The target is a DUF1653 domain-containing protein from Microbacteriaceae.

Target sequence: MPGRYRHFKGGEYEVVLVARDVETEEPVVVYQALYGEQGHWVRSLAEFTAHVSRDGYEGPRFVRHG

Starting antibody Fv, with its heavy (HC) and light (LC) chains each numbered sequentially: VH: QVQLVQSGAEVKKPGSSVKVSCKASGGTYPDDTISWVRQAPGQGLEYLGWISLMPGIAKYNEKFKGRVTITADKSTSTAYMELSSLRSEDTAVYYCARETDFSPKSDDGLYWGQGTMVTVSS VL: DVVMTQSPLSLPVTLGQPASISCRSSQSLLTKLGENSLYWFQQRPGQSPRRLIYKLSNRDSGVPDRFSGSGSGTDFTLKISRVEAEDVGVYYCMQELYSPATFGQGTKLEIK

Backbone model:
């Protein structure tokens, strides 16, 4: 699942890899902001791929972008 | 810890514009937004719109789209709301609120500024 | 816009007694995921609003357990099991499922 993604609030990201948390064994997504300081962030795979329903938007939290 | 500090009270004439600032401190999180809500004296709350602090995309309550402009300055983590063609009905306390999109418990991290009184008088 | 209707608009309560505030939405707030996108806010005199309840029944951090939210679809209730002096203020329900977000008219809670 590495590649370019757009958050439903408009931020753009590059997913670098998917790893496993050594304590929980749950998959996590490592991704980099393509704005600002371009920092790296970690979020659970379940949360990254979840659907949201908010402010007239219904769909994936992050949409594959190309 | 997140804090929102708004600019000071304003007294304006009808027909003019006002620009209220909202500075976010205490850290920067992915997909943060600043929402703007107003409250006329003795009245309830009314939503104006929101902006993502980055990349600075704004969305508006259609009721205000022609008169309200919401912007952000990423270098200072500050959002701005400008309301033009002011009328006496625009007299209100204007609040900003910061919302983040992190944590499995979603909606955690909603924080409010102290409010900015805008008085429009002839 | 989704209309949020609260009742009562004025709620005098004896200290230590329960209070109940009703909120009705003009459209269902039930999402495809089975969550109700309904929120409760408290505004004490002279203060900014504070979120009490998010997504129907979840208390925000620092909110006493005497506050609870319930309901489904279009009918929702905020309950305070035992009203304390610090609970004086105006209470708002809010939805943000549909754009724009909208609030109820507010319910003013007073100690009689």
């Amino acid at each position: 699942m590495p590649g370019r993604y757009r958050h439903f609030k408009g931020g753009e990201y590059e997913v670098v890899l998917v790893a496993r948390d050594v304590e929980t064994e749950e998959p996590v997504v490592v991704y980099q902001a393509l704005y600002g300081e371009q920092g790296h962030w970690v979020r659970s795979l379940a949360e990254f791929t979840a659907h949201v329903s908010r402010d007239g938007y219904e769909g994936p939290r992050f949409v594959r972008h190309g | 810890q997140v804090q929102l500090v708004q600019s000071g009270a304003e007294v304006k004439k009808p027909g003019s514009s006002v620009k209220v600032s909202c500075k976010a401190s205490g850290g920067t999180y992915p997909d943060d937004t600043i929402s703007w809500v107003r409250q006329a004296p003795g009245q309830g709350l009314e939503y104006l719109g929101w902006i993502s602090l980055m990349p600075g995309i704004a969305k508006y309550n259609e009721k205000f789209k022609g008169r309200v402009t919401i912007t952000a300055d990423k270098s200072t983590s500050t959002a701005y709301m400008e309301l033009s063609s002011l009328r006496s009905e625009d007299t209100a306390v204007y609040y900003c609120a910061r919302e983040t999109d992190f944590s499995p418990k979603s909606d955690d991290g909603l924080y409010w500024g102290q409010g900015t009184m805008v008085t429009v008088s002839s | 816009d989704v209309v949020m209707t609260q009742s009562p608009l004025s709620l005098p309560v004896t200290l230590g007694q329960p209070a109940s505030i009703s909120c009705r939405s003009s459209q269902s707030l039930l999402t495809k995921l089975g969550e109700n996108s309904l929120y409760w806010f408290q505004q004490r005199p002279g203060q900014s609003p504070r979120r009490l309840i998010y997504k129907l029944s979840n208390r925000d951090s620092g909110v006493p357990d005497r506050f609870s939210g319930s309901g489904s679809g279009t009918d929702f209730t905020l309950k305070i099991s035992r009203v304390e002096a610090e609970d004086v203020g105006v209470y708002y329900c809010m939805q943000e499922l549909y754009s724009p977000a909208t609030f109820g008219q507010g319910t003013k809670l007073e100690i009689k």

Every structure and outcome here comes from computational prediction rather than measurement.

## Design 1: LC 33

Q: What does arginine in place of LC Leu33, in CDR-L1, do?

A: The antibody is predicted to bind more tightly, and this becomes the baseline. Both side chains rest against target His51. Elsewhere, HC Asp101 gains a salt bridge to target Lys9, and LC Leu97 meets target Glu58. Arginine may preserve the packing while offering a tip better suited to water.

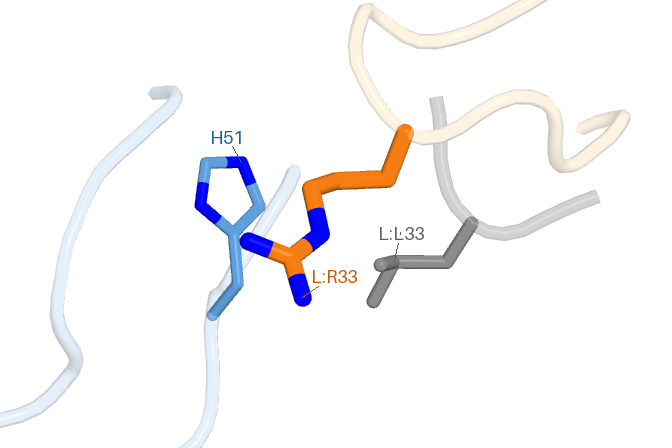
Arginine in place of LC Leu33 beside target His51, with the old side chain gray, the new one orange and the target blue. These views use one predicted model apiece and draw its polar contacts as dashes; the text follows the consensus of the predictions, so the two can differ.

## Design 2: LC 31

Q: How about tyrosine in place of LC Thr31, in the same loop?

A: The modelled interaction gets much weaker, so threonine stays. Either residue touches target Ser53, but distant contacts shift, and HC Asp31 loses a backbone hydrogen bond to target Lys9. The bulky ring may nudge the whole antibody out of position.

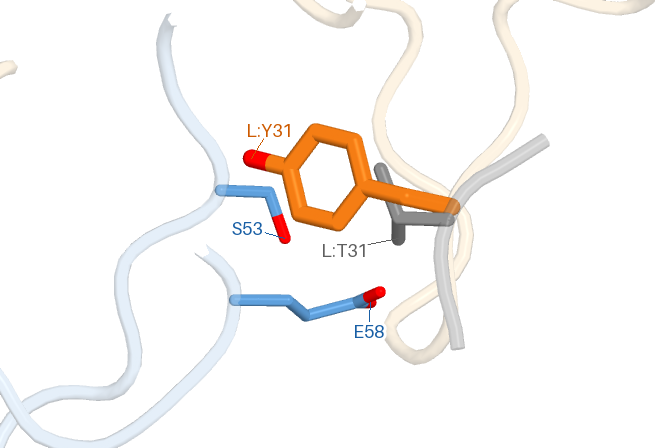
Tyrosine in place of LC Thr31, with target Ser53 and Glu58.

## Design 3: HC 102

Q: What happens with tyrosine in place of HC Phe102, in CDR-H3?

A: Predicted binding is about the same, and the baseline stands. Phenylalanine lies against target Glu47, whereas tyrosine only grazes target Arg43 and Glu47. A new hydrogen bond from HC Ser103 to that glutamate may compensate.

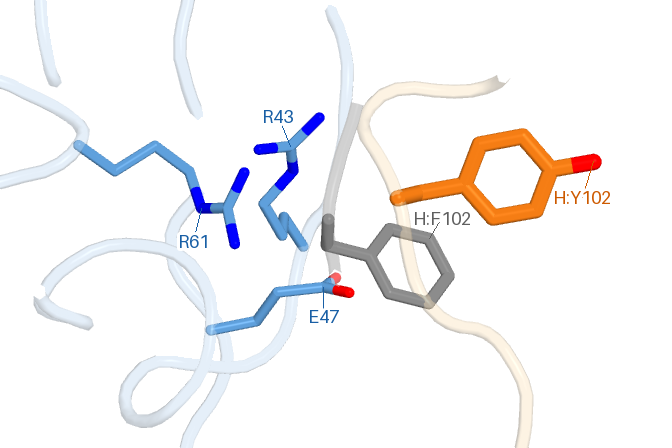
Tyrosine in place of HC Phe102, with target Arg43, Glu47 and Arg61.

## Design 4: HC 31

Q: What about proline in place of HC Asp31, in CDR-H1?

A: This design is far less likely to bind, by the model, and is dropped. Aspartate sits against target His7 and Tyr13, hydrogen-bonds to that tyrosine and makes a backbone hydrogen bond with target Lys9. The variant cannot be placed reliably, but proline's constrained backbone and lack of a polar side chain are plausible causes.

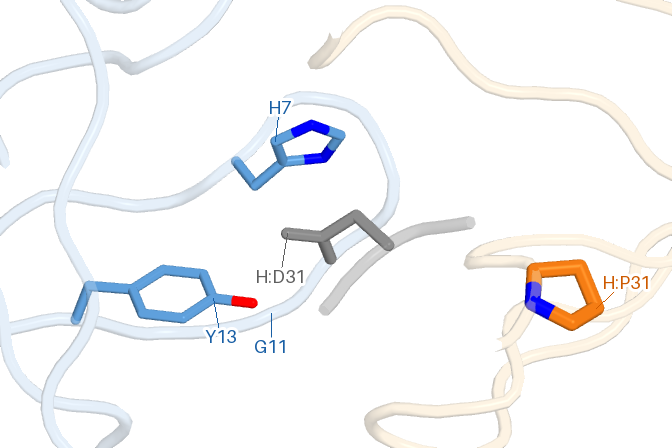
Proline in place of HC Asp31, overlaid on the earlier design's pose, with target His7, Gly11 and Tyr13.

## Design 5: HC 31 again

Q: And tyrosine in place of HC Asp31?

A: The antibody is predicted to bind much more weakly, so aspartate remains. Again, no trustworthy arrangement of the complex emerges. Tyrosine can form hydrogen bonds, which suggests that aspartate's small size or charge also matters beside target His7 and Tyr13.

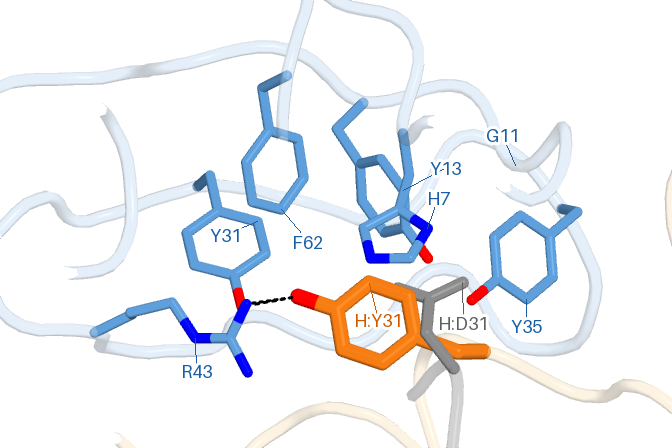
Tyrosine in place of HC Asp31, with target residues including His7, Tyr13 and Arg43.

## Design 6: HC 28

Q: What comes of isoleucine in place of HC Thr28, also in CDR-H1?

A: The modelled interaction gets stronger, and isoleucine joins the baseline. The mutation removes a hydroxyl and adds hydrophobic bulk, yet both residues merely brush target Trp41. The contacts do not explain the gain.

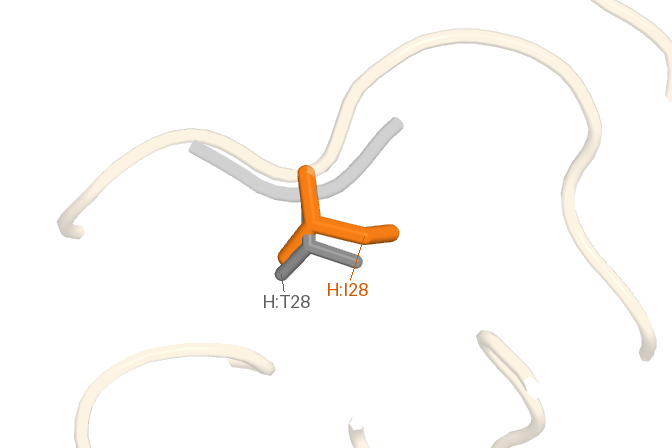
Isoleucine in place of HC Thr28, with no target residue near enough to draw.

## Design 7: LC 33, 35 and 98

Q: What if CDR-L1 takes asparagine in place of LC Arg33 and aspartate in place of LC Glu35, while CDR-L3 takes histidine in place of LC Tyr98?

A: The design is about as likely to bind, by the model, and none of the mutations is kept. Asparagine still meets target His51, LC 35 has no lasting target contact, and LC 98 skims target Asp55 and Gly56 as before. HC Asp101 loses a backbone hydrogen bond to target Arg61. A positive charge at LC 33 seems optional, though the mutations could offset one another.

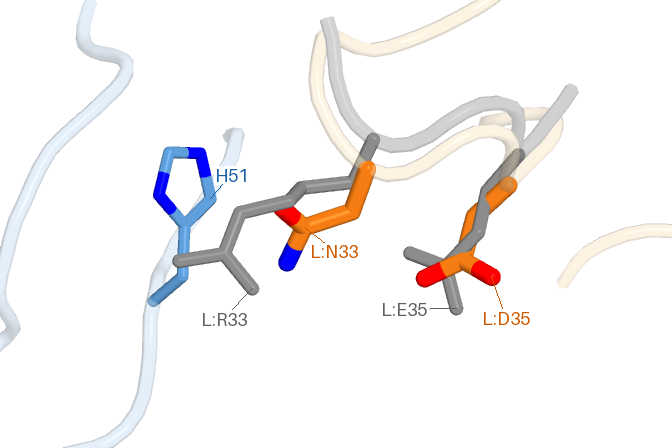
Asparagine in place of LC Arg33 and aspartate in place of LC Glu35, with target His51.

## Design 8: HC 101

Q: How does tyrosine fare in place of HC Asp101, in CDR-H3?

A: Predicted binding becomes far weaker, and the baseline keeps aspartate. That residue hydrogen-bonds to target His7 and forms salt bridges with target Arg43 and Arg61. Tyrosine touches both arginines and hydrogen-bonds to the latter, but loses the bridges and the histidine contact. This basic patch appears to need a compact negative charge.

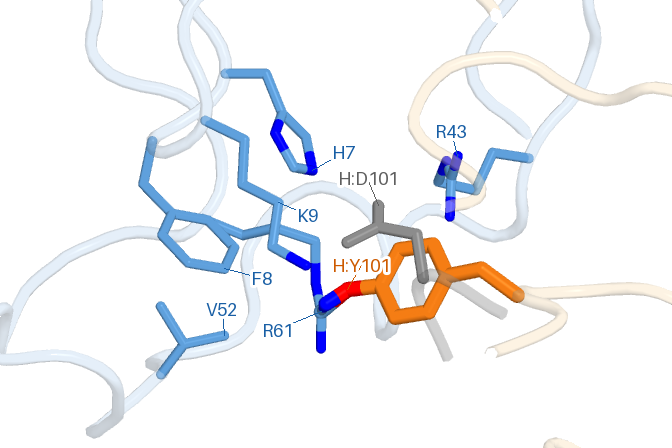
Tyrosine in place of HC Asp101, with target residues including His7, Arg43 and Arg61.

## Design 9: HC 33, LC 32 and LC 97

Q: What follows from leucine in place of HC Thr33 (CDR-H1), arginine in place of LC Lys32 (CDR-L1) and proline in place of LC Leu97 (CDR-L3)?

A: The modelled interaction gets much weaker, and all three are discarded. HC Leu33 still touches target Lys9, and LC Arg32 adds a salt bridge and a hydrogen bond to target Glu58. LC Pro97 retains the backbone hydrogen bonds with target Asp55 and Gly56 but loses leucine's packing against target Ser53 and Glu58. That loss may matter, although no mutation is tested alone.

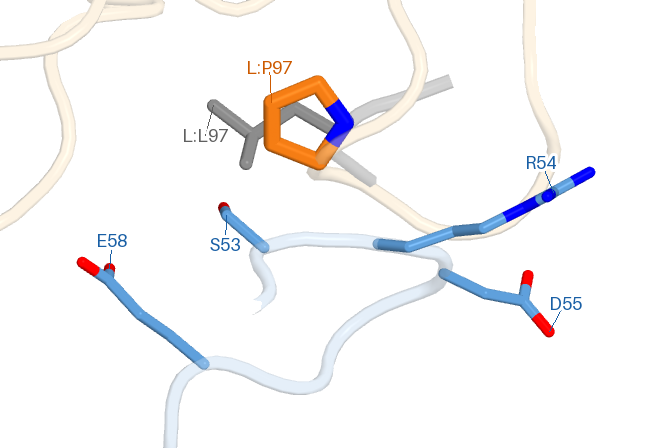
Proline in place of LC Leu97, with target Ser53, Arg54, Asp55 and Glu58.

## Design 10: HC 106

Q: What does aspartate in place of HC Ser106, in CDR-H3, do?

A: Predicted binding hardly moves, so serine stays. Neither residue holds a contact with the target, and the added charge presumably finds no partner.

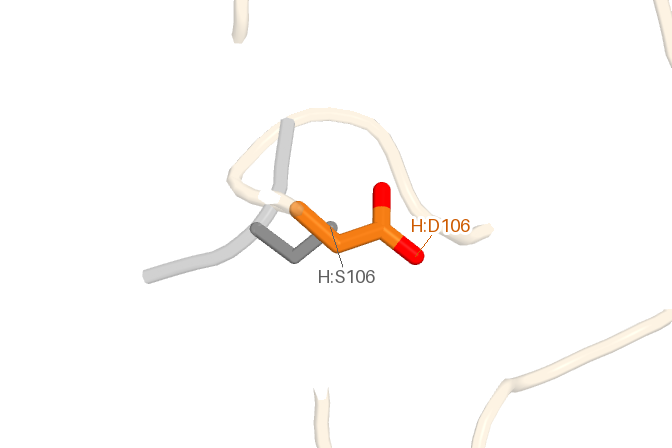
Aspartate in place of HC Ser106, with no target residue near enough to draw.

## Design 11: HC 102, 107 and 108

Q: What if CDR-H3 takes glycine in place of HC Phe102, asparagine in place of HC Asp107 and phenylalanine in place of HC Asp108?

A: The design is more likely to bind, by the model, and becomes the baseline. Glycine trades packing against target Arg43 and Glu47 for a backbone hydrogen bond to target Arg61. Neither aspartate engaged the target steadily, but HC Asn107 now leans on and hydrogen-bonds to target Arg54, which HC Phe108 just reaches. HC Glu99 also gains a salt bridge to target Lys9. The loop may settle better, but the credit belongs to the set.

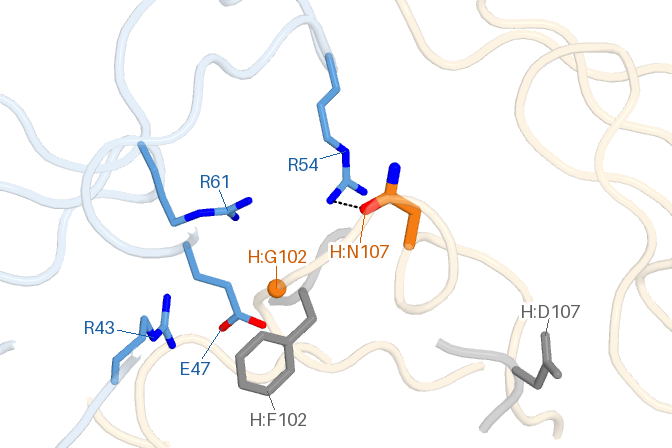
Glycine in place of HC Phe102 and asparagine in place of HC Asp107, with target Arg43, Glu47, Arg54 and Arg61.

## Design 12: LC 98

Q: How does histidine in place of LC Tyr98 fare on its own?

A: The modelled interaction is essentially unchanged, and tyrosine remains. Both rings only skim target Asp55 and Gly56, consistent with a minor role for this CDR-L3 side chain.

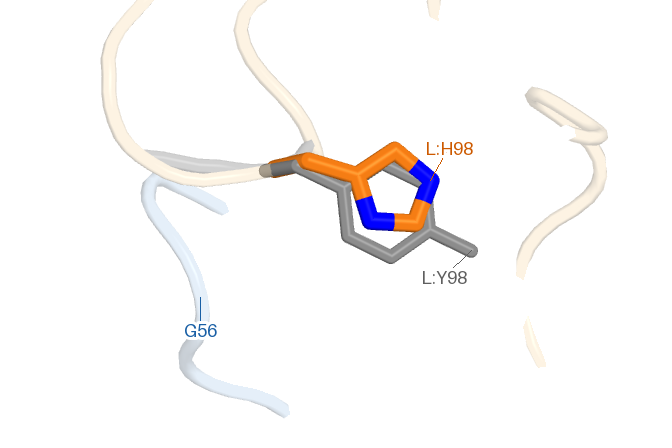
Histidine in place of LC Tyr98, with target Gly56.

## Design 13: HC 107

Q: What about tyrosine in place of HC Asn107, in CDR-H3?

A: The antibody is predicted to bind about as tightly, so the baseline holds. Tyrosine keeps the packing against target Arg54 without the hydrogen bond, suggesting that bond is dispensable. Nearby, a backbone hydrogen bond between HC Gly102 and target Arg61 gives way to one between HC Ser103 and target Glu47.

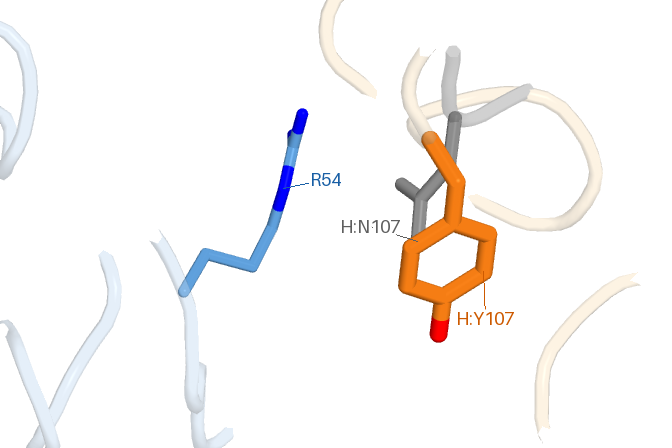
Tyrosine in place of HC Asn107, with target Arg54.

## Design 14: HC 54

Q: What happens with phenylalanine in place of HC Met54, in CDR-H2?

A: The design is far less likely to bind, by the model, and methionine stays. Methionine nestles against target Tyr35 and Trp41, whereas phenylalanine meets target Tyr35 and Gly36 and misses the tryptophan. Neighbouring HC Pro55 slips from target Gly11 and Tyr35 to Gly10. A flexible side chain probably fits this aromatic surface better than a rigid ring.

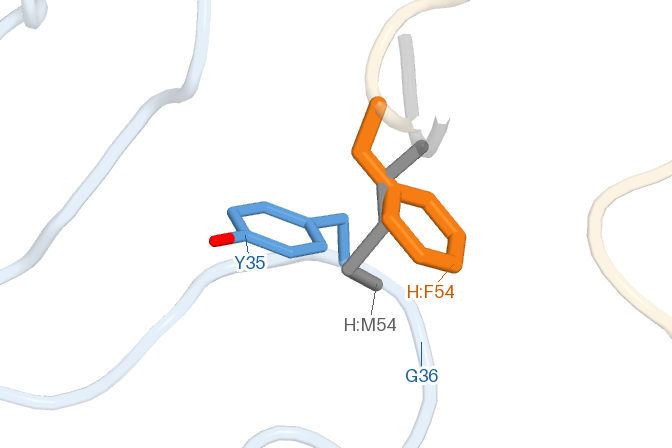
Phenylalanine in place of HC Met54, with the old binder overlaid on the new pose beside target Tyr35 and Gly36.

## Design 15: HC 102 again

Q: What comes of leucine in place of HC Gly102, in CDR-H3?

A: Predicted binding stays roughly level, and glycine is retained. Leucine gives up the backbone hydrogen bond to target Arg61 and only grazes target Glu47. HC Asn107 loses its hydrogen bond to target Arg54, but new ones from HC Thr33, Asp101 and Ser106 may compensate. Glycine itself seems unnecessary here.

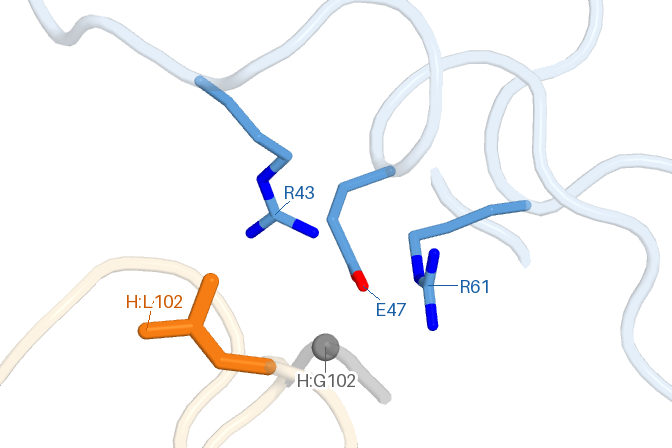
Leucine in place of HC Gly102, with target Arg43, Glu47 and Arg61.

## What this target wants

Design 11 is the best overall and is predicted to bind much more tightly than the starting antibody, with a confidently modelled interface. It carries LC Arg33 and HC Ile28, Gly102, Asn107 and Phe108.

Final sequence: VH: QVQLVQSGAEVKKPGSSVKVSCKASGGIYPDDTISWVRQAPGQGLEYLGWISLMPGIAKYNEKFKGRVTITADKSTSTAYMELSSLRSEDTAVYYCARETDGSPKSNFGLYWGQGTMVTVSS VL: DVVMTQSPLSLPVTLGQPASISCRSSQSLLTKRGENSLYWFQQRPGQSPRRLIYKLSNRDSGVPDRFSGSGSGTDFTLKISRVEAEDVGVYYCMQELYSPATFGQGTKLEIK

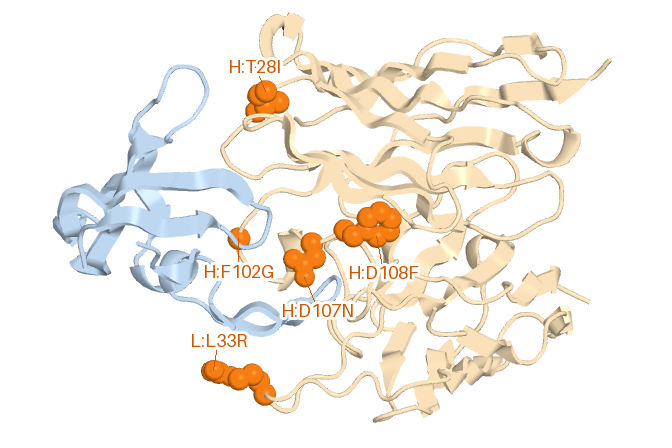
The final complex, with the target pale blue, the binder pale orange and side chains that differ from the start as orange spheres.

The predictions favor small acidic anchors: HC Asp31 against target His7 and Tyr13, and HC Asp101 against target His7, Arg43 and Arg61. They also favor flexible, hydrophobic methionine at HC 54 beside target Tyr35 and Trp41, and compact threonine at LC 31 beside target Ser53.

The target stretch from Ser53 to Glu58 supplies much of the remaining interface. HC Glu99 and LC Glu96 pair with its Arg54, HC Lys59 pairs with its Asp55, and LC Glu96 and Leu97 hydrogen-bond to its backbone, though no design tests these positions individually.

The predicted gains come from around this core: arginine at LC 33, isoleucine at HC 28 and the combined change at HC 102, 107 and 108. HC 102, 106 and 107 and LC 98 tolerate the alternatives tried. The predictions argue against aromatic rings at HC 31, 54 or 101 or LC 31, against proline at HC 31, and against combining HC Leu33 with LC Arg32 and Pro97.